# Variants of a minibinder against a Colicin D immunity protein domain

The target is a Colicin D immunity protein domain-containing protein from Cyanobacteriota.

Target sequence: MKKYIILLEDFLSKKIDTNKFEQIFLQIFKDEEIFYSEIEFQVLDKLFGDVDAYCNDPNLIEDPEFEITEEELRLSAKKTLDQLVELENI

Starting binder sequence: MSVKEKIKAYKKEADRLIARIQRPDLSPEEIKEALEDGLDYAAELMEAAEDAPYEPSFTEEEQLQLKKALARESGLLGHAVQQKKRQVRKEAK

A model of the two together, with the target as the first chain:
Amino acid sequence: MKKYIILLEDFLSKKIDTNKFEQIFLQIFKDEEIFYSEIEFQVLDKLFGDVDAYCNDPNLIEDPEFEITEEELRLSAKKTLDQLVELENI
Amino acid sequence: MSVKEKIKAYKKEADRLIARIQRPDLSPEEIKEALEDGLDYAAELMEAAEDAPYEPSFTEEEQLQLKKALARESGLLGHAVQQKKRQVRKEAK
Repeated sequence: MKKYIILLEDFLSKKIDTNKFEQIFLQIFKDEEIFYSEIEFQVLDKLFGDVDAYCNDPNLIEDPEFEITEEELRLSAKKTLDQLVELENI
Repeated sequence: MSVKEKIKAYKKEADRLIARIQRPDLSPEEIKEALEDGLDYAAELMEAAEDAPYEPSFTEEEQLQLKKALARESGLLGHAVQQKKRQVRKEAK
């Protein structure tokens, strides 16, 4: 979990931009060999869905009901960080 | 076949399709075929994920591990499809 927490903190503090966050998150998520508890998996899978829905070029948005903006992705990332930090304390 | 070996086999095929989709030199017809094959396999992965809790040769823990792995692979393959569609739309403008 620490690698996702560090990544989310870097994104939310703007140490990395949205495209870099997406790239790193997808690589970590793709390469994961150890599957998390059901709750941790659900939290990360929800974030994956939001990363998948993010379109960085508003001229390319074809279905705004299912595609999200950078602002919405940042809100999702903040919620995810809070959930992961809480799970680490339990 | 162990659950780990089964997961690896599914991942290997999903990775092959992702690599095919991500090729930069595909013709429009090759893109269409790659996206169709990718979506078909992503659907197959989700069906297998929904069936995993009923696999009698695996324990409940192994069934959950298989379900999560297959759902993840389906999601990653679907993402590759979506990213390619966005790339094609960007290049058309």

All structures and effects on binding described here are computed predictions, not laboratory measurements.

1. Gly75→Leu + Arg89→Leu puts two hydrophobic side chains on helix 3 of the binder. The starting design, which serves as the parent, cannot be placed reliably on the target, so neither old residue has known contacts. The variant comes out behind in the prediction and is dropped. Its placement is also uncertain, leaving no structural explanation and no way to separate the two changes.

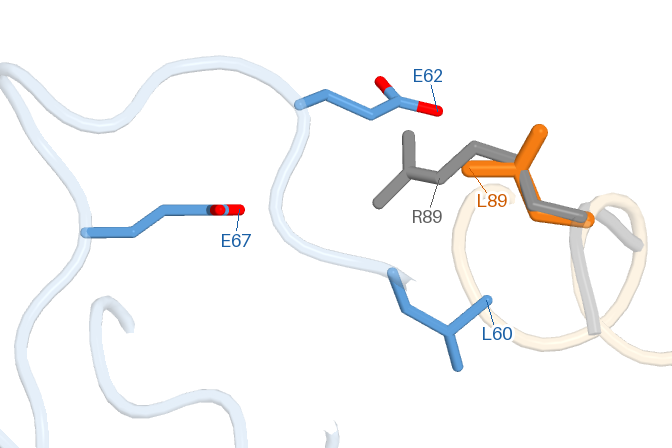
Binder Arg89→Leu, with the old side chain in gray, the new one in orange and target Leu60, Glu62 and Glu67 in blue. Here and below, any dashes link polar atoms that lie close in one sampled model; a bond that most other predictions lack is treated as absent in the text.

2. Arg72→Pro changes another helix 3 residue whose partners cannot be assigned in the parent. It is expected to hurt, and Arg72 stays. There is again no dependable pose to inspect, but proline lacks the backbone NH that a helix uses for hydrogen bonding and may distort this one.

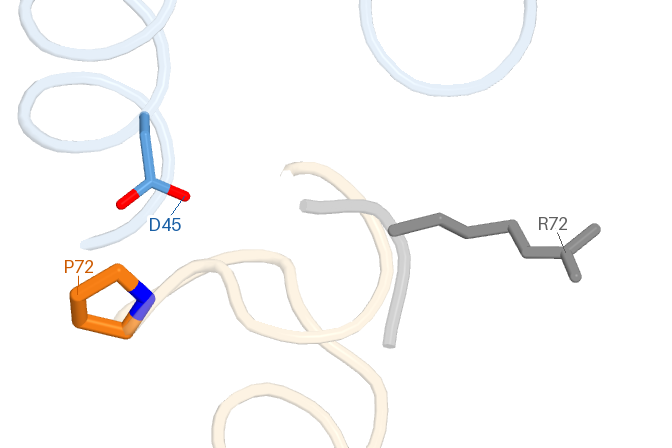
Binder Arg72→Pro near target Asp45, with the old binder laid onto the new pose.

3. Arg89→Gln replaces a positive binder side chain, its contacts still undefined, with a neutral polar one. The prediction puts this variant behind, so the parent stands. The complex remains too uncertain to show why.

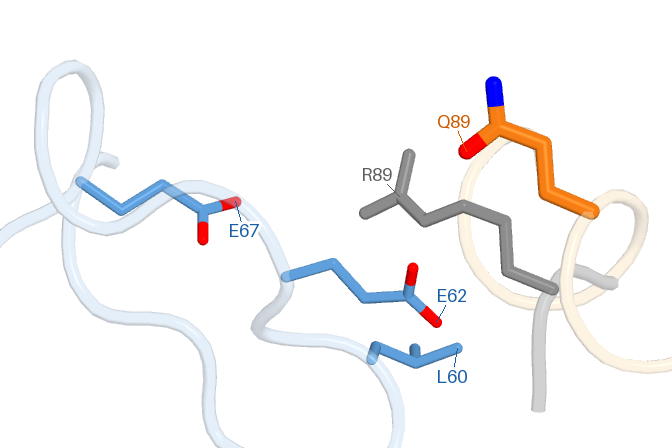
Binder Arg89→Gln with target Leu60, Glu62 and Glu67.

4. Gln82→Arg adds a positive charge to helix 3, in place of a glutamine with no assignable contacts. This variant comes out ahead in the prediction and becomes the parent. The binder now has a well-defined pose, in which Arg82 lies against Asp52 on a target helix and forms a salt bridge with it. That pairing plausibly helps fix the position of helix 3.

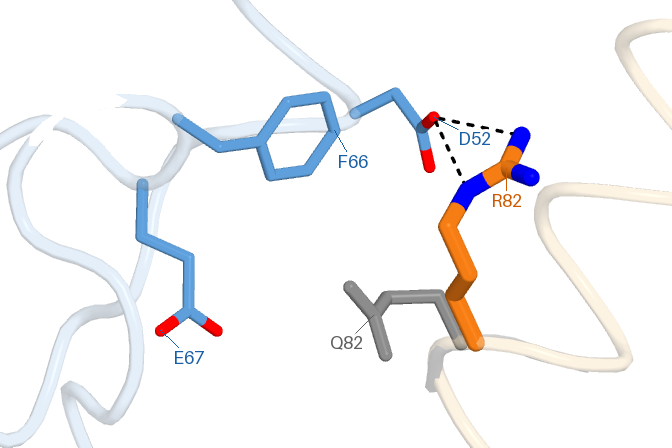
Binder Gln82→Arg with target Asp52, Phe66 and Glu67.

5. Leu76→Phe enlarges a helix 3 residue that rests against target Lys30 and Phe48. The change is expected to help and is carried forward. Phe76 keeps those partners and also reaches target Leu26 and Phe29, so the broad ring probably covers this largely hydrophobic patch more fully than leucine. Elsewhere, binder Arg86 gains contact with target Cys55, and binder Lys11 comes near the like charge of target Lys30.

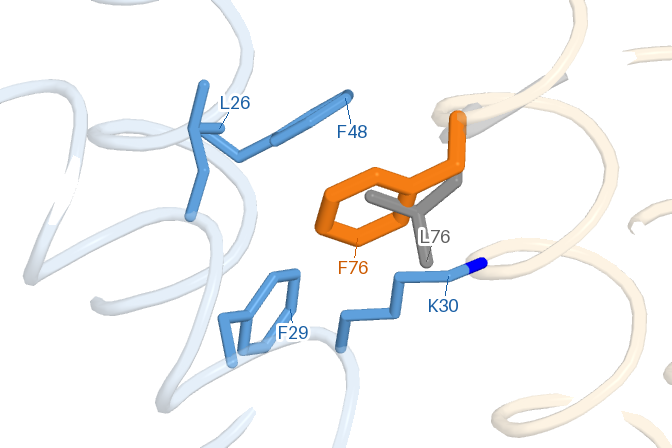
Binder Leu76→Phe among target Leu26, Phe29, Lys30 and Phe48.

6. Lys68→Tyr + Arg72→Lys alters neighboring turns of helix 3. Binder Lys68 touches target Phe41 and forms a salt bridge with target Glu38, while binder Arg72 leans on target Phe29 and Lys30 and hydrogen-bonds to the target backbone at Phe29, Lys30 and Glu32. Together the changes come out ahead in the prediction, and both enter the parent. Tyr68 gives up the salt bridge but lies against target Phe35, Glu38 and Phe41. Lys72 keeps the backbone bonds and runs alongside target Phe29 and Phe35. Better coverage of these aromatic residues may outweigh the lost contacts of binder Leu64 with target Glu38 and binder Arg86 with target Cys55, though neither change can be credited alone.

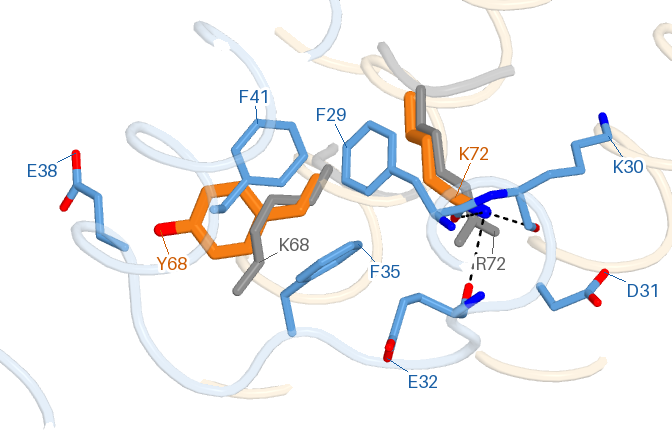
Binder Lys68→Tyr + Arg72→Lys with target Phe29, Lys30, Glu32, Phe35, Glu38 and Phe41.

7. Lys72→Met removes the binder amine that bonds to the backbone of target Phe29, Lys30 and Glu32, while keeping a long, flexible side chain. The variant falls behind in the prediction and is set aside. Met72 touches target Phe29, Lys30 and Phe35, but its side chain cannot donate hydrogen bonds. Nonpolar contact seems insufficient here, even though binder Gln65 gains a bond to the backbone of target Phe35 and binder Arg86 again meets target Cys55.

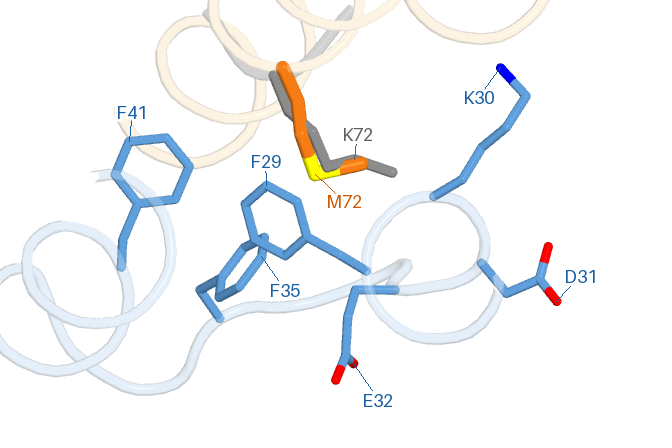
Binder Lys72→Met with target Phe29, Lys30, Glu32 and Phe35.

8. Arg89→Glu reverses the charge of a binder residue that, in this parent, forms salt bridges with Glu62 and Glu67 in a target loop region. The predicted result is about level, and Arg89 is retained. Glu89 sits near the like charge of target Glu62, and binder Arg86 loses its bonds to the backbone of target Ala53 and Tyr54. These contacts would suggest a penalty and do not explain the tolerance.

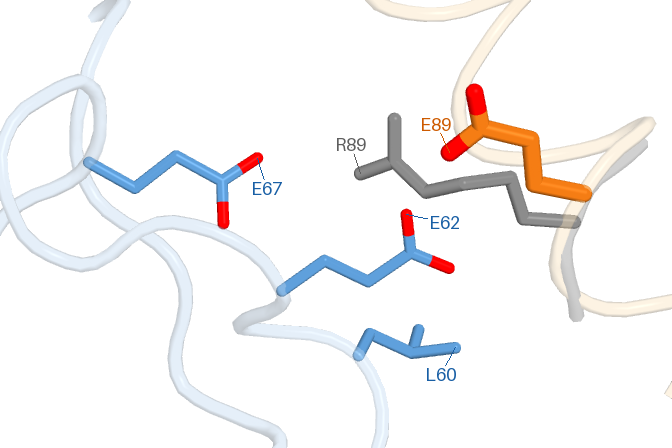
Binder Arg89→Glu with target Leu60, Glu62 and Glu67.

9. Lys72→Ala + Lys93→Gln replaces two binder lysines: the first bonds to the target backbone beside Phe29 and Phe35, and the second, at the end of the chain, pairs with target Glu62. The combination is expected to hurt, and neither change is kept. Ala72 makes no lasting contact, Gln93 only grazes target Asn59 and Leu60, and binder Arg86 picks up target Cys55. Given the methionine result, position 72 is a likely contributor, but the lost terminal salt bridge may matter too.

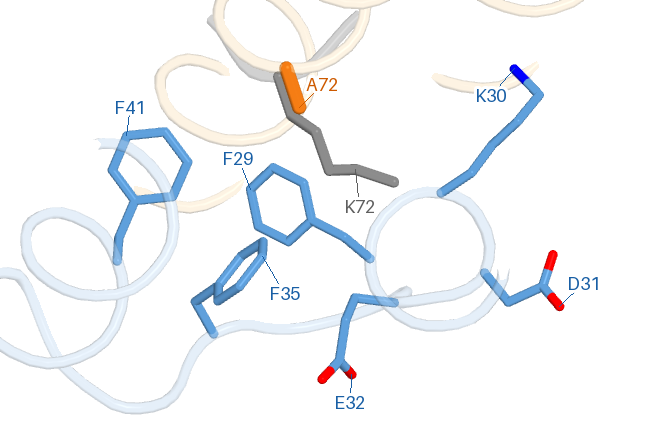
Binder Lys72→Ala with target Phe29, Lys30, Glu32 and Phe35.

10. Lys72→Glu + Arg86→Pro changes two binder residues that bond to the target backbone. Lys72 does so at target Phe29, Lys30 and Glu32, and Arg86 at target Asp52, Ala53 and Tyr54, with a further salt bridge to target Glu67. In the prediction this variant comes out far behind, and the parent stays. The binder can no longer be placed reliably. Glutamate probably repels the carbonyl oxygens that lysine engages, and proline may disrupt helix 3, but their shares of the loss are unknown.

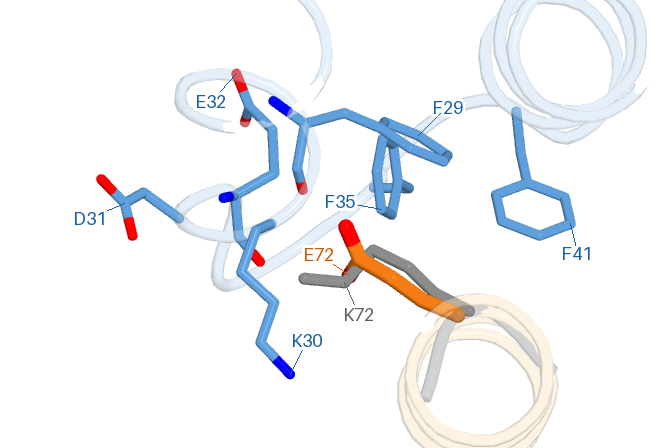
Binder Lys72→Glu near target Phe29, Lys30, Glu32 and Phe35, with the variant laid onto the parent's pose.

11. Arg82→Tyr puts an aromatic ring where the binder forms its salt bridge with target Asp52. This is expected to hurt, so arginine remains. Tyr82 makes only glancing contact with the aspartate, and binder Arg86 loses its bond to that residue's backbone. The rigid ring seems unable to present its hydroxyl as a substitute polar partner.

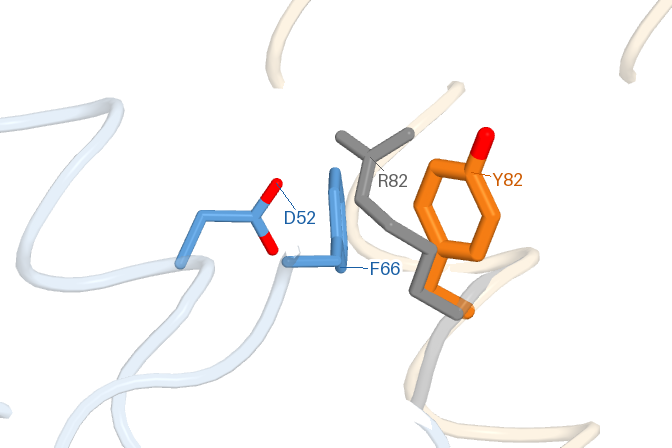
Binder Arg82→Tyr with target Asp52 and Phe66.

12. Arg82→Asn exchanges the same partner of target Asp52 for a short, neutral amide. The variant roughly ties with the parent in the prediction and is not adopted. Asn82 hydrogen-bonds to the aspartate, suggesting that a well-placed polar contact can serve without a charge, although it is unclear why the starting glutamine gives no settled pose. Other shifts complicate the comparison: binder Lys67 gains a salt bridge with target Glu38, binder Glu73 loses one with target Lys30, and binder Arg86 loses its bond to the backbone of target Tyr54.

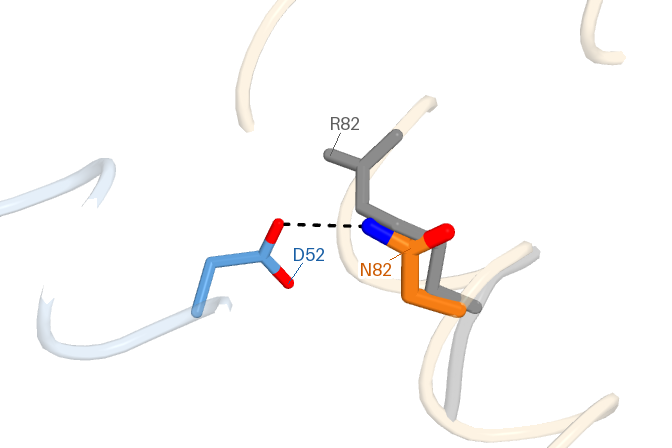
Binder Arg82→Asn beside target Asp52.

13. Glu61→Lys reverses a charge near the start of helix 3, where the binder only brushes target Tyr36. Little difference is predicted, and Glu61 stays. Lys61 finds no consistent partner on the target, which fits a position at the margin of the interface.

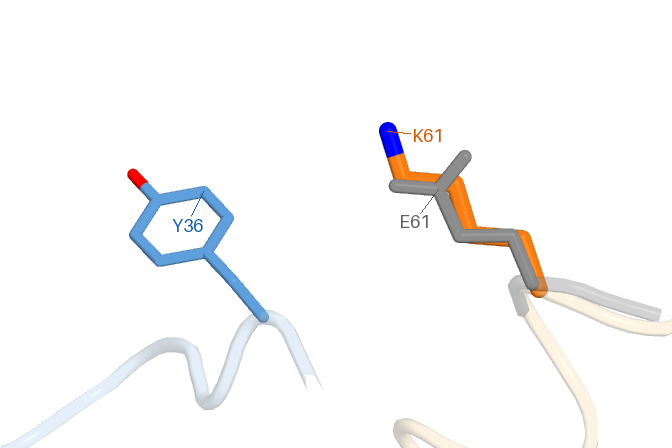
Binder Glu61→Lys near target Tyr36.

14. Ala71→Ile enlarges a small helix 3 residue that sits against target Phe41. The prediction places the variant ahead, making it the new parent. Ile71 has the same partner and adds no other. Its branched hydrocarbon side chain probably covers more of the aromatic ring, improving a contact that already exists.

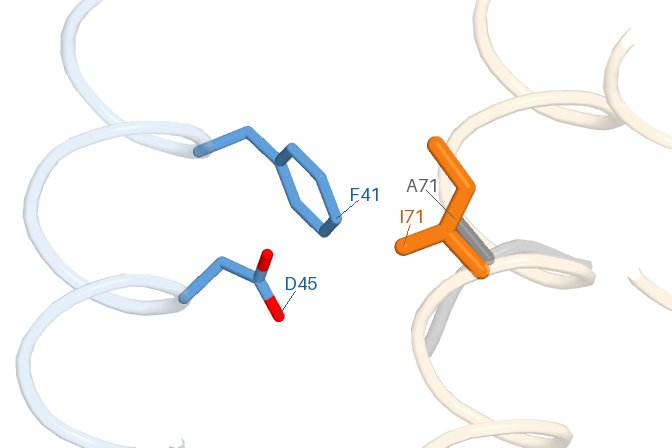
Binder Ala71→Ile with target Phe41 and Asp45.

15. Lys72→Gln substitutes a neutral donor for the charged binder amine that bonds to the backbone of target Phe29, Lys30 and Glu32. It is expected to hurt greatly, and lysine is kept. Gln72 still lies against target Phe29 and Phe35 but bonds only to the Phe29 backbone. Target Lys30 also loses its salt bridge with binder Glu73, along with its closeness to binder Lys11. A positive group likely suits this cluster of carbonyls better than an amide, though the contacts do not explain why the setback is larger than that of methionine against its own parent.

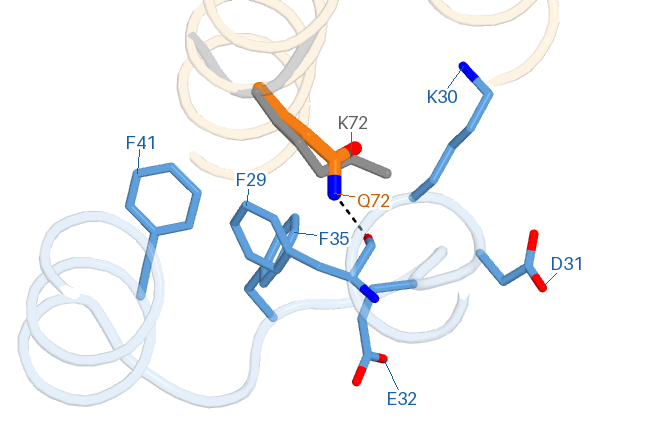
Binder Lys72→Gln with target Phe29, Lys30, Glu32 and Phe35.

16. Lys90→Arg preserves the charge of a residue near the end of helix 3 that rests on target Leu60. Variant and parent come out about even in the prediction, so Lys90 remains. Arg90 touches the same leucine, while binder Arg89 loses its bond to that leucine's backbone. Either long side chain appears able to supply the contact.

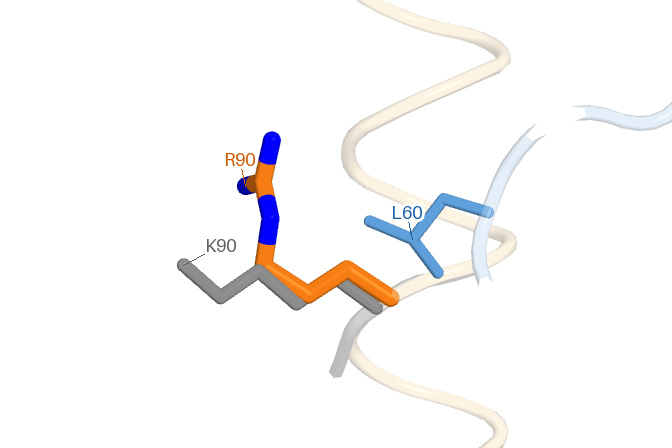
Binder Lys90→Arg beside target Leu60.

17. Lys72→Gln + Phe76→Leu replaces both the binder lysine that bonds to the target backbone and the ring that contacts target Leu26, Phe29, Lys30 and Phe48. The pair comes out behind in the prediction and is not kept. Gln72 bonds to the backbone of target Phe29 and Glu32, and Leu76 reaches only target Lys30 and Phe48. Target Lys30 loses its salt bridges with binder Asp15 and Glu73 and is no longer near binder Lys11. The deficit is milder than with glutamine alone, perhaps because the bond to target Glu32 survives, and does not establish leucine as the better residue at 76.

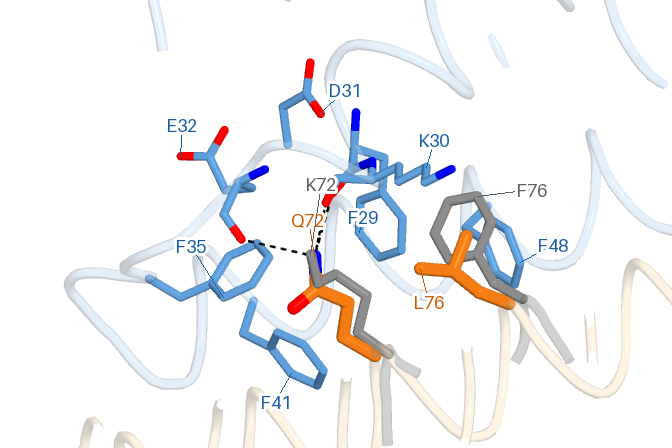
Binder Lys72→Gln + Phe76→Leu with target Phe29, Lys30, Glu32, Phe35 and Phe48.

The best design of the series carries Lys68→Tyr + Ala71→Ile + Arg72→Lys + Leu76→Phe + Gln82→Arg. It comes out far ahead of the start in the prediction, and its interface is modelled with confidence.

Final binder sequence: MSVKEKIKAYKKEADRLIARIQRPDLSPEEIKEALEDGLDYAAELMEAAEDAPYEPSFTEEEQLQLKYALIKESGFLGHAVRQKKRQVRKEAK

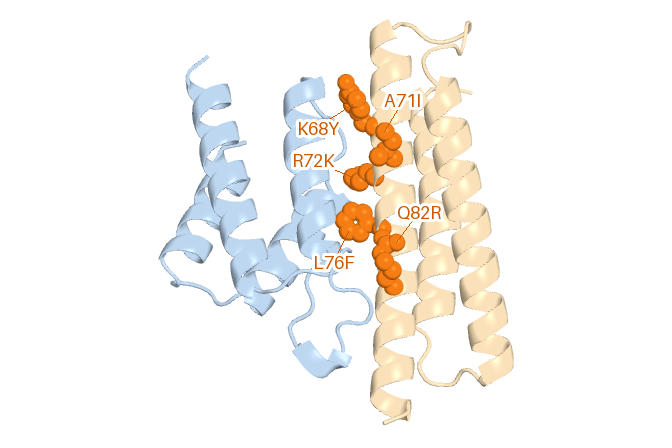
The whole final complex, with the target in pale blue, the binder in pale orange and the side chains that differ from the start as orange spheres.

The predictions favor a binder whose helix 3 lays substantial hydrophobic side chains over the target's aromatic residues. Binder Phe76 covers the patch of target Leu26, Phe29 and Phe48, and binder Ile71 meets target Phe41; each is expected to help as a single change. Binder Tyr68, against target Phe35 and Phe41, is supported only in combination with Lys72.

Among these hydrophobic contacts, the predictions favor a long, positively charged hydrogen-bond donor at binder position 72, facing the backbone of target Phe29, Lys30 and Glu32. Lysine and arginine both make these bonds. Binder position 82 does best with a polar group that engages target Asp52, with arginine and asparagine about equal. Binder His79 and Arg86 also bond around that aspartate, and binder Asp15 and Glu73 pair with target Lys30, but no variant isolates their value. Binder positions 61, 89 and 90 tolerate the changes tried once the pose is established, although replacing Arg89 is expected to hurt the starting design.

The predictions argue against a neutral side chain at binder position 72 and against tyrosine at 82. Proline in helix 3 is also best avoided, as is an acid at 72, though the latter is seen only alongside a proline change.